Engineer: The target is subunit E of an archaeal V-ATPase, and the binder is a nanobody, numbered sequentially along its chain.

Target: MSLDEVKRKIIDLANEKACEIREEAAGHSSESERKYDDNIKKMLDSGRRRYIEGAKLQKERRMGVARVEARNRHLNAKQEIINEVIDEALSRILALSDEEYLGIMERLFAAANLPECECEVQISQADAKRITVEFLKSVEKQFSKDGKKVIFTLSKTQREDIRGGFVVKVGQIEMDCSLGTLIRMRRGELEREAAQILFGGQDAA

Starting nanobody: QVQLQESGGGLVQAGGSLRLSCAVSGIIFGKFNMYWYRQAPGKQRELVAIITSRGRTLYADSAKGRFTISRDNTKNTVYLQMDNLKPEDTAVYYCNAGTVYYNYWGQGTQVTVSS

The predicted pose of the binder on its target:
């Protein structure tokens, strides 16, 4: 047997054994690799689903906040328009002719629950030229026809804290019958009526 | 709806006392001023006393020193304590509840003071 033949035989046996080791290791590694890959896929799919669910929840939360904020801005804008309409209405009442304004004042006196006694009437400086002693006497006559015993005195003290209407004083008791008080007491009704006129077509469903 | 029910009237001898009550329902009682009026036969109705929502009081000259108005906001009731009654106090006494724009009357209760 030549040295080269012995050498080749040894190489062949070594290669066969190395191949057997690689096949056994590859077979065991291949099964372990499949189990590892399957476990990784399950972990990644579970993690991906949890991440996607978390992102959906975060998006829904952020969208919910944005919708509330947008609704609040819309409601505030509607309320500001309503306030402007109510304030304009007051300004227009104050700007009426003296005859028209005194007609409203006569109705305000008639609607007010005034005590049937001597009442001191206080008015704004702006009204001093049109709410006169003569006017108050005419209101007293109307009350007398209705069986109400009310006697007015026009106060020398003018009020800076009212724009229209009047305040009645009886001793230490003050009854605020100003136009500002009328609007404030009826604010909810006025706001609903104004909203219906201004926005009723938008909410007509 | 809104109801004012007076009670406590009746017949009493001069110098005696009566306590009138007015029970109120259908309003936010604590926001209302309360009034007592009276009307004698053949006379115009007259104010007797006022108590405001804040508890301030005012009396007619004929009532000062003899009559006391009070209120109990937990019972929605206003009272008129009448002491040292005189025959001229004989009248129907009316309870009134009011704000600037709301005005409610009771049916009245008879007070008769014999001499």
């Amino acid at each position: 047997m030549s040295l080269d033949e012995v050498k080749r035989k040894i190489i062949d046996l070594a290669n066969e054994k190395a191949c057997e080791i690689r096949e056994e290791a590859a077979g065991h590694s291949s099964e372990s690799e499949r189990k590892y890959d399957d476990n990784i896929k399950k972990m990644l799919d579970s993690g991906r689903r949890r991440y996607i669910e978390g992102a959906k929840l975060q998006k829904e939360r952020r969208m919910g906040v944005a919708r509330v904020e947008a609704r609040n801005r819309h409601l505030n804008a509607k309320q500001e328009i309503i306030n402007e309409v109510i304030d304009e209405a007051l300004s227009r009442i104050l700007a009426l002719s003296d005859e028209e304004y005194l007609g409203i004042m006569e109705r305000l006196f008639a609607a007010a629950n005034l005590p049937e006694c001597e009442c001191e009437v206080q008015i704004s400086q702006a009204d001093a030229k049109r709410i006169t002693v003569e006017f108050l006497k005419s209101v007293e006559k109307q009350f007398s026809k209705d069986g109400k015993k009310v006697i007015f005195t026009l106060s020398k003290t003018q009020r800076e804290d009212i724009r229209g209407g009047f305040v009645v004083k009886v001793g230490q008791i003050e009854m605020d019958c100003s136009l500002g008080t009328l609007i404030r007491m009826r604010r909810g009704e006025l706001e609903r009526e104004a909203a219906q006129i201004l926005f009723g077509g938008q909410d007509a469903a | 709806q809104v109801q004012l029910q007076e009670s406590g009237g009746g017949l009493v001898q001069a110098g005696g006392s009566l306590r009138l009550s007015c029970a109120v329902s259908g309003i936010i009682f604590g926001k209302f001023n309360m009034y007592w009026y009276r009307q004698a036969p053949g006379k115009q109705r007259e104010l007797v006393a006022i108590i405001t929502s804040r508890g301030r009081t005012l009396y007619a000259d004929s009532a000062k020193g003899r009559f006391t108005i009070s209120r109990d906001n937990t019972k929605n009731t206003v009272y008129l304590q009448m002491d040292n009654l005189k025959p001229e106090d004989t009248a129907v006494y009316y309870c009134n509840a009011g704000t600037v724009y709301y005005n409610y009357w009771g049916q009245g209760t008879q007070v008769t003071v014999s001499s």

What does the site look like?

Analyst: A target loop carrying Asn113, Pro115 and Glu116 lies alongside hydrophobic residues from strands (Val170, Ile173, Met175) and helices (Leu108, Leu182, Met185). All structures and binding outcomes here are computed, not measured.

Engineer: Each candidate mutates the parent sequence, the best design so far. Binder Gly98, in CDR3, grazes target Asn113. With arginine in its place, is the candidate a poorer binder?

Analyst: Yes, a far poorer one is predicted, with no reliable docking. There is probably no room for a long side chain.

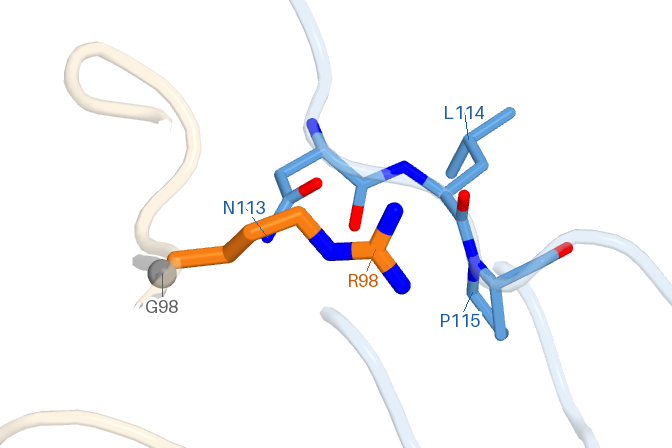
Arginine in place of Gly98, overlaid on the parent's pose near Asn113, Leu114 and Pro115, with the old side chain gray, the new orange and target residues blue. Each close-up shows one of several predicted models, with close polar atoms joined by dashes; the text counts only contacts that most of the models share.

Engineer: CDR3's Tyr101 rests against target Leu108 and Leu182. Might tryptophan there be expected to bind more poorly?

Analyst: No; it should bind better, and it joins the parent sequence. Tryptophan keeps both contacts and adds target Leu3, Ala111, Ala112, Cys177 and Met185. The larger ring likely fills this hydrophobic patch more completely.

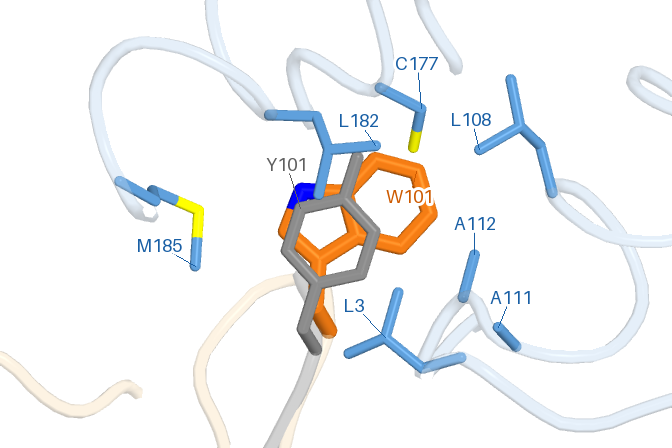
Tryptophan in place of Tyr101, with target Leu108, Ala111, Ala112, Cys177, Leu182 and Met185.

Engineer: CDR1's Tyr35 brushes target Asn113 and Met175. True or false: arginine there weakens binding.

Analyst: True; predicted binding falls sharply, and no convincing complex forms. A charge may be hard to bury beside methionine.

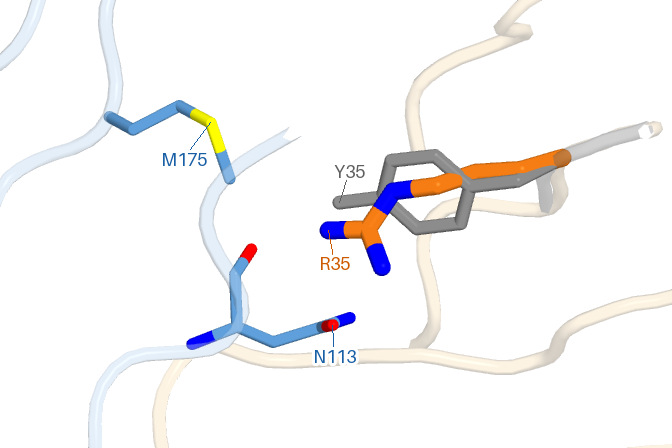
Arginine in place of Tyr35, overlaid on the parent's pose near Asn113 and Met175.

Engineer: CDR2's Ile50 sits against target Pro115 and Ile173. Gain, loss or no change from glycine there?

Analyst: A large predicted loss, with no dependable pose. Removing the side chain presumably leaves a cavity between those nonpolar residues.

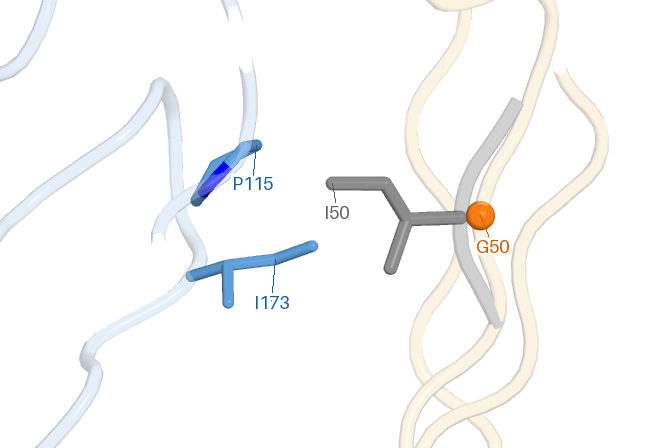
Glycine in place of Ile50, overlaid on the parent's pose near Pro115 and Ile173.

Engineer: CDR3's Asn103 leans on target Asn113. Would serine there bind any differently?

Analyst: Yes, much more strongly in the prediction, so it is carried forward. Serine keeps the contact and hydrogen-bonds to Asn113, as does the backbone of binder Thr99 now. A smaller polar group may let CDR3 settle closer.

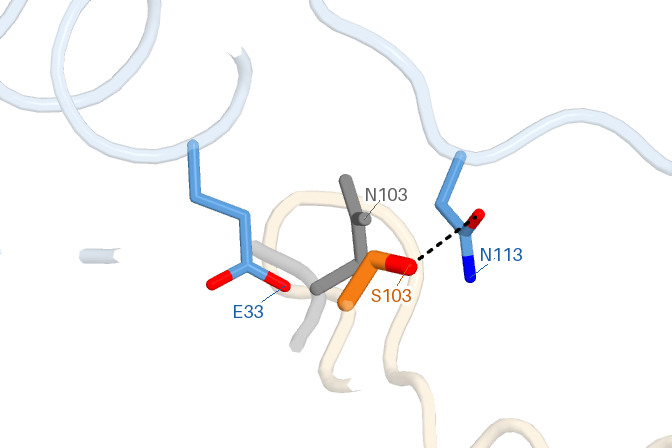
Serine in place of Asn103, with target Glu33 and Asn113.

Engineer: CDR3's Tyr104 has no lasting target contact. What happens if we go with leucine?

Analyst: Predicted binding gets much weaker. Leucine makes no steady contact either, and binder Asn96 replaces Thr99 in bonding to target Asn113. The contacts don't explain so large a drop; perhaps tyrosine supports the loop's shape.

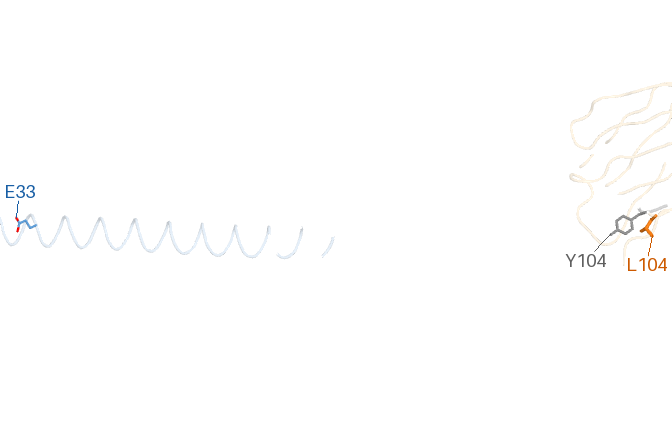
Leucine in place of Tyr104, with target Glu33.

Engineer: Back to binder Gly98, at the edge of target Asn113. Is the histidine candidate a poorer binder than the parent sequence?

Analyst: Yes, far poorer by prediction, and it finds no reliable pose. Two different bulky residues now suggest that this spot needs glycine's small size or backbone flexibility.

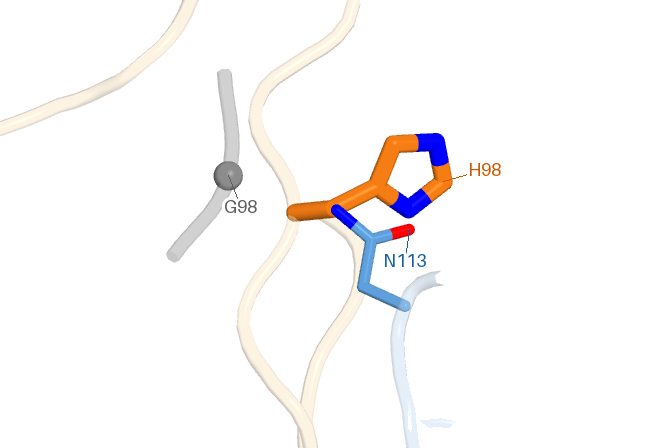
Histidine in place of Gly98, overlaid on the parent's pose near Asn113.

Engineer: Binder Ser103 touches and hydrogen-bonds to target Asn113. Might valine there be expected to bind more poorly?

Analyst: Yes, poorer binding is expected. Valine keeps the contact but has no hydroxyl for the bond, which likely matters. Binder Asn96 again takes over from Thr99 at Asn113, and Tyr35 replaces Val100 against target Met175.

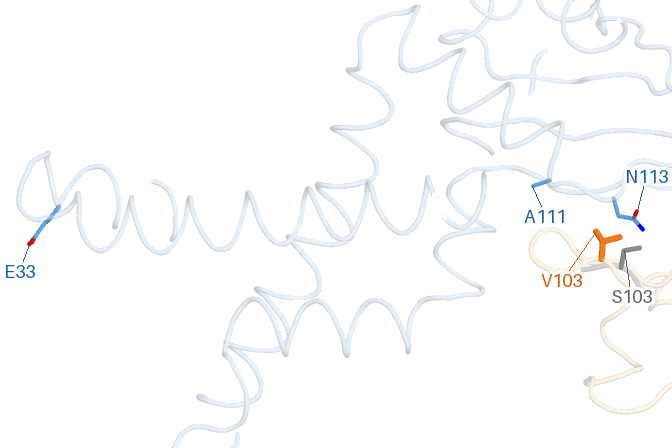
Valine in place of Ser103, with target Glu33, Ala111 and Asn113.

Engineer: True or false: phenylalanine in place of binder Ile50, which contacts target Pro115 and Ile173, weakens binding.

Analyst: False; predicted binding barely shifts, and isoleucine stays. The ring covers the same pair while nearby contacts rearrange. Considering glycine too, hydrophobic bulk seems to matter more than exact shape.

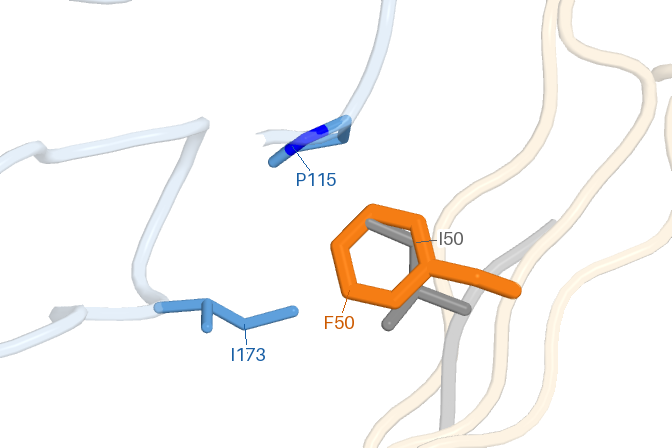
Phenylalanine in place of Ile50, with target Pro115 and Ile173.

Engineer: Gain, loss or no change from methionine in place of binder Ser103, the hydrogen-bond partner of target Asn113?

Analyst: A heavy predicted loss, leaving no credible complex. Methionine is long and nonpolar, whereas this position appears to prefer something short and polar.

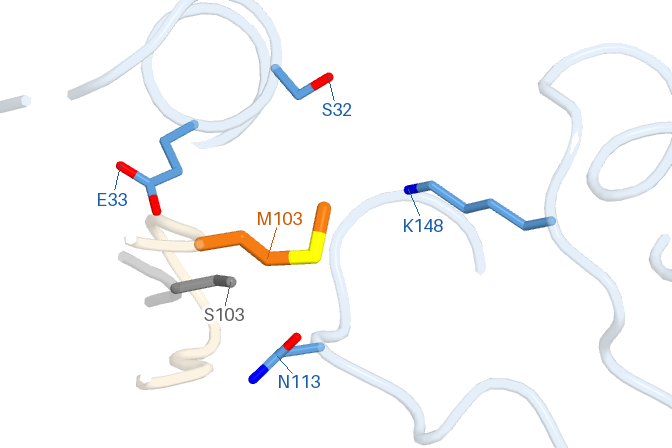
Methionine in place of Ser103, overlaid on the parent's pose near Ser32, Glu33, Asn113 and Lys148.

Engineer: Binder Tyr35 now skims target Asn113, Pro115 and Met175. Would arginine there bind any differently from the current parent sequence?

Analyst: Yes, far more weakly in the prediction, again without a settled pose. The CDR3 mutations evidently don't make these largely nonpolar surroundings suit a charge.

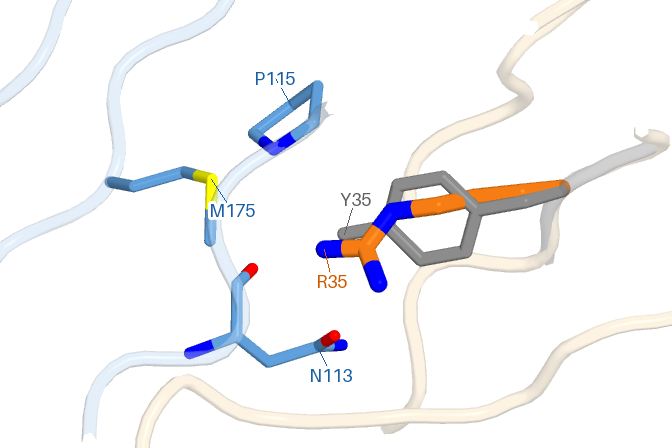
Arginine in place of Tyr35, overlaid on the parent's pose near Asn113, Pro115 and Met175.

Engineer: CDR3's Tyr102 hydrogen-bonds to target Arg186. What happens if we go with tryptophan?

Analyst: Predicted binding gets weaker. The bond disappears, and tryptophan only grazes target Asn113. Its bulkier ring may fit poorly here, with no new packing to compensate.

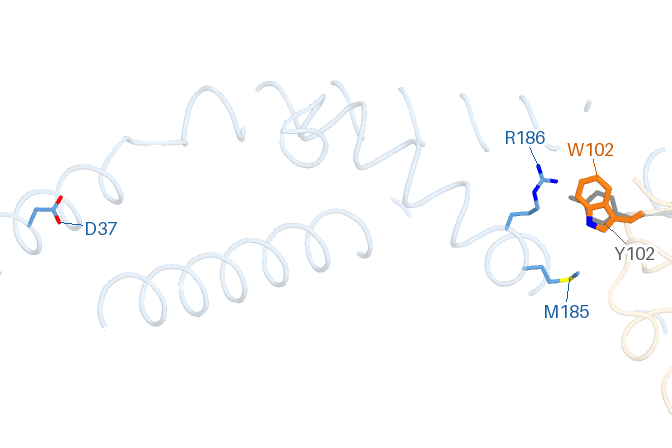
Tryptophan in place of Tyr102, with target Asp37, Met185 and Arg186.

Engineer: CDR2's Thr52 lies against target Ile173. Is the serine candidate a poorer binder?

Analyst: No, it is predicted to be equivalent, and threonine stays. Serine still reaches Ile173, although binder Leu58 no longer does. Threonine's methyl group seems dispensable.

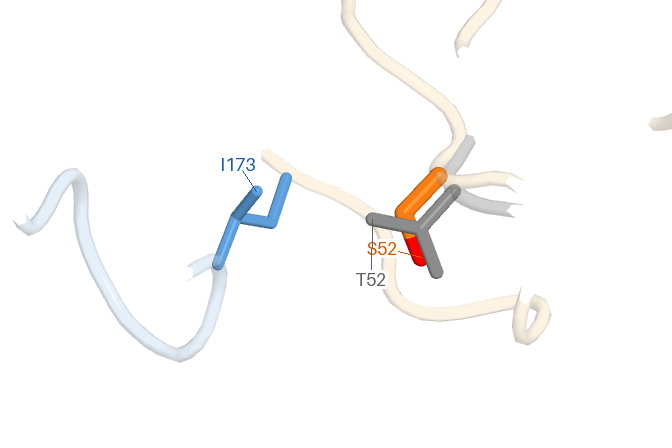
Serine in place of Thr52, with target Ile173.

Engineer: CDR2's Leu58 contacts target Val170 and Ile173. Might tyrosine there be expected to bind more poorly?

Analyst: No; it should bind better, and it enters the parent sequence. Tyrosine keeps Val170 and trades Ile173 for Gly171. A flat ring plausibly lies well over the backbone that glycine leaves exposed.

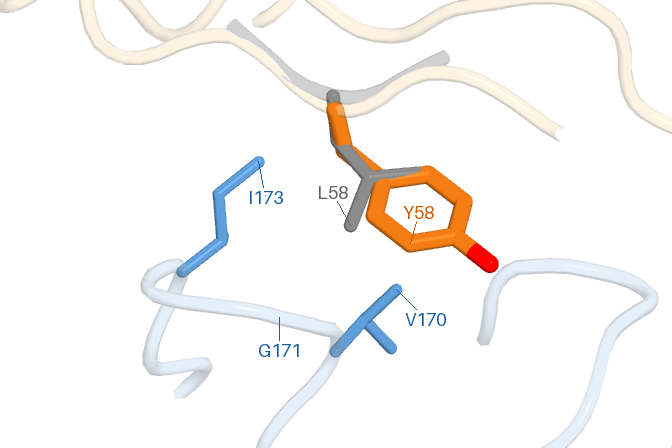
Tyrosine in place of Leu58, with target Val170, Gly171 and Ile173.

Engineer: CDR1's Asn33 makes no consistent target contact. True or false: isoleucine there weakens binding.

Analyst: False; computed binding hardly moves, so asparagine remains. Isoleucine just brushes target Met175, probably too lightly to help. Binder Asn96 replaces Thr99 at target Asn113, so that swap alone need not be costly.

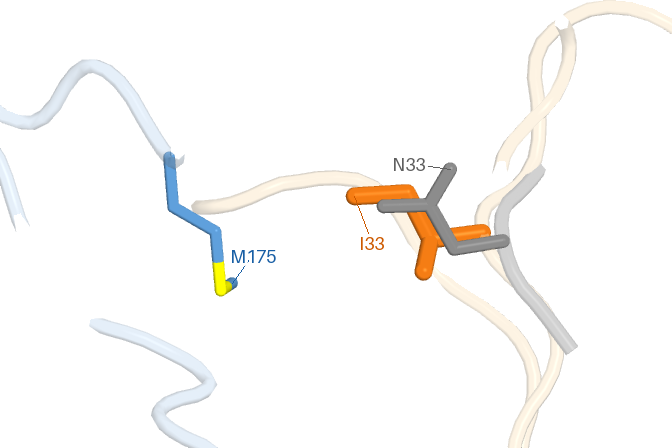
Isoleucine in place of Asn33, with target Met175.

Engineer: In this parent sequence, binder Tyr102 only skims target Asn113 and Arg186. Gain, loss or no change from asparagine?

Analyst: No predicted change, and tyrosine stays. Asparagine retains only the faint Asn113 contact. Reaching Arg186 seems optional here, which suggests that tryptophan's problem is its bulk.

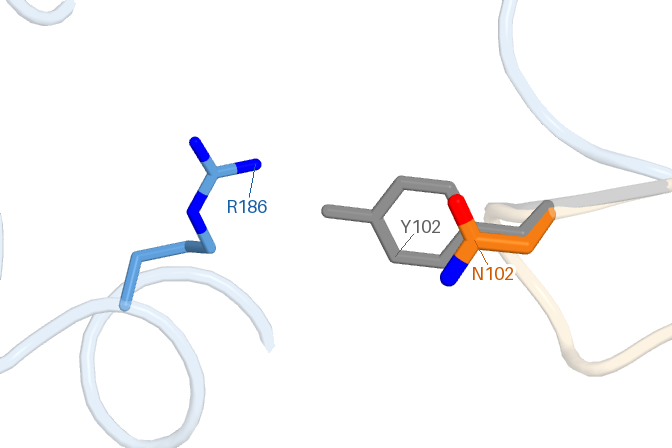
Asparagine in place of Tyr102, with target Arg186.

Engineer: CDR3's Val100 rests on target Met175 and Cys177 and forms a backbone-to-backbone hydrogen bond with Asn113. Would threonine there bind any differently?

Analyst: No, essentially no differently in the prediction, so valine stays. Threonine loses the packing but keeps the backbone bond, which may be the more important interaction.

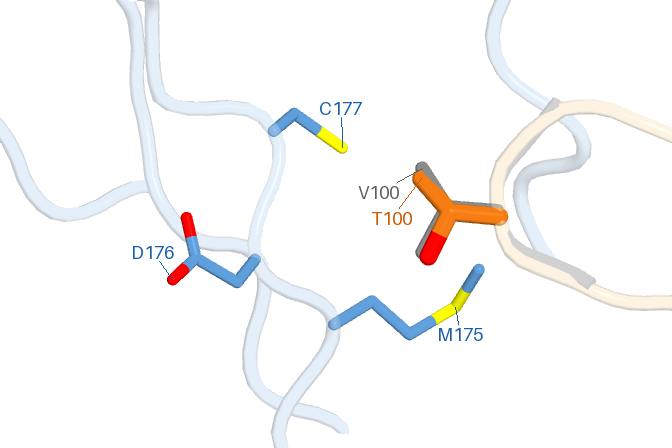
Threonine in place of Val100, with target Met175, Asp176 and Cys177.

Engineer: Which design is best overall?

Analyst: The one with tryptophan in place of Tyr101, serine in place of Asn103 and tyrosine in place of Leu58. It is predicted to bind far better than the start, with a confidently modelled interface.

Final nanobody: QVQLQESGGGLVQAGGSLRLSCAVSGIIFGKFNMYWYRQAPGKQRELVAIITSRGRTYYADSAKGRFTISRDNTKNTVYLQMDNLKPEDTAVYYCNAGTVWYSYWGQGTQVTVSS

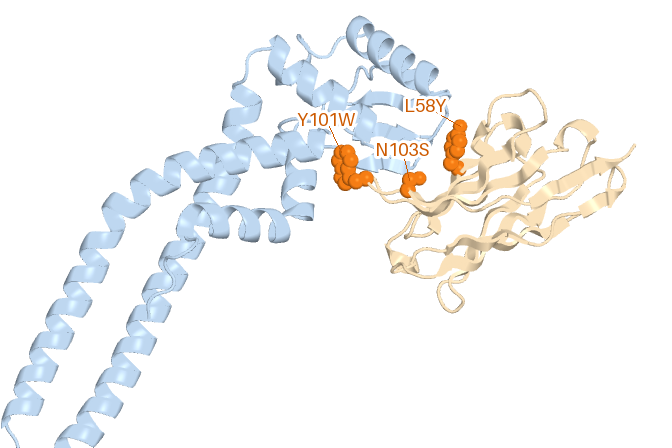
The final complex, with the target pale blue, the binder pale orange and the mutated side chains as orange spheres.

Engineer: What does this target want from a binder?

Analyst: The predictions favor a large aromatic at binder position 101, covering the hydrophobic patch around target Leu108, Leu182 and Met185. Target Asn113 takes hydrogen bonds from the backbone of binder Thr99 and Val100. Beside it, small, polar serine does best at 103, although its own hydrogen bond is absent from the final model.

In CDR2, they favor hydrophobic bulk at 50 against target Pro115 and Ile173, and tyrosine at 58 over Val170 and Gly171. Binder Arg56 hydrogen-bonds to target Gln172. In the framework, Tyr37 and Arg45 hold target Glu116 through a hydrogen bond and a salt bridge, and Leu47 meets Cys117, though none of these four is varied.

Binder positions 33, 52 and 100 tolerate the mutations tried, and 102 accepts asparagine. The predictions disfavor bulk at 98, arginine at 35, glycine at 50, tryptophan at 102, nonpolar side chains at 103, and leucine in place of Tyr104, even though that tyrosine has no steady contact with the target.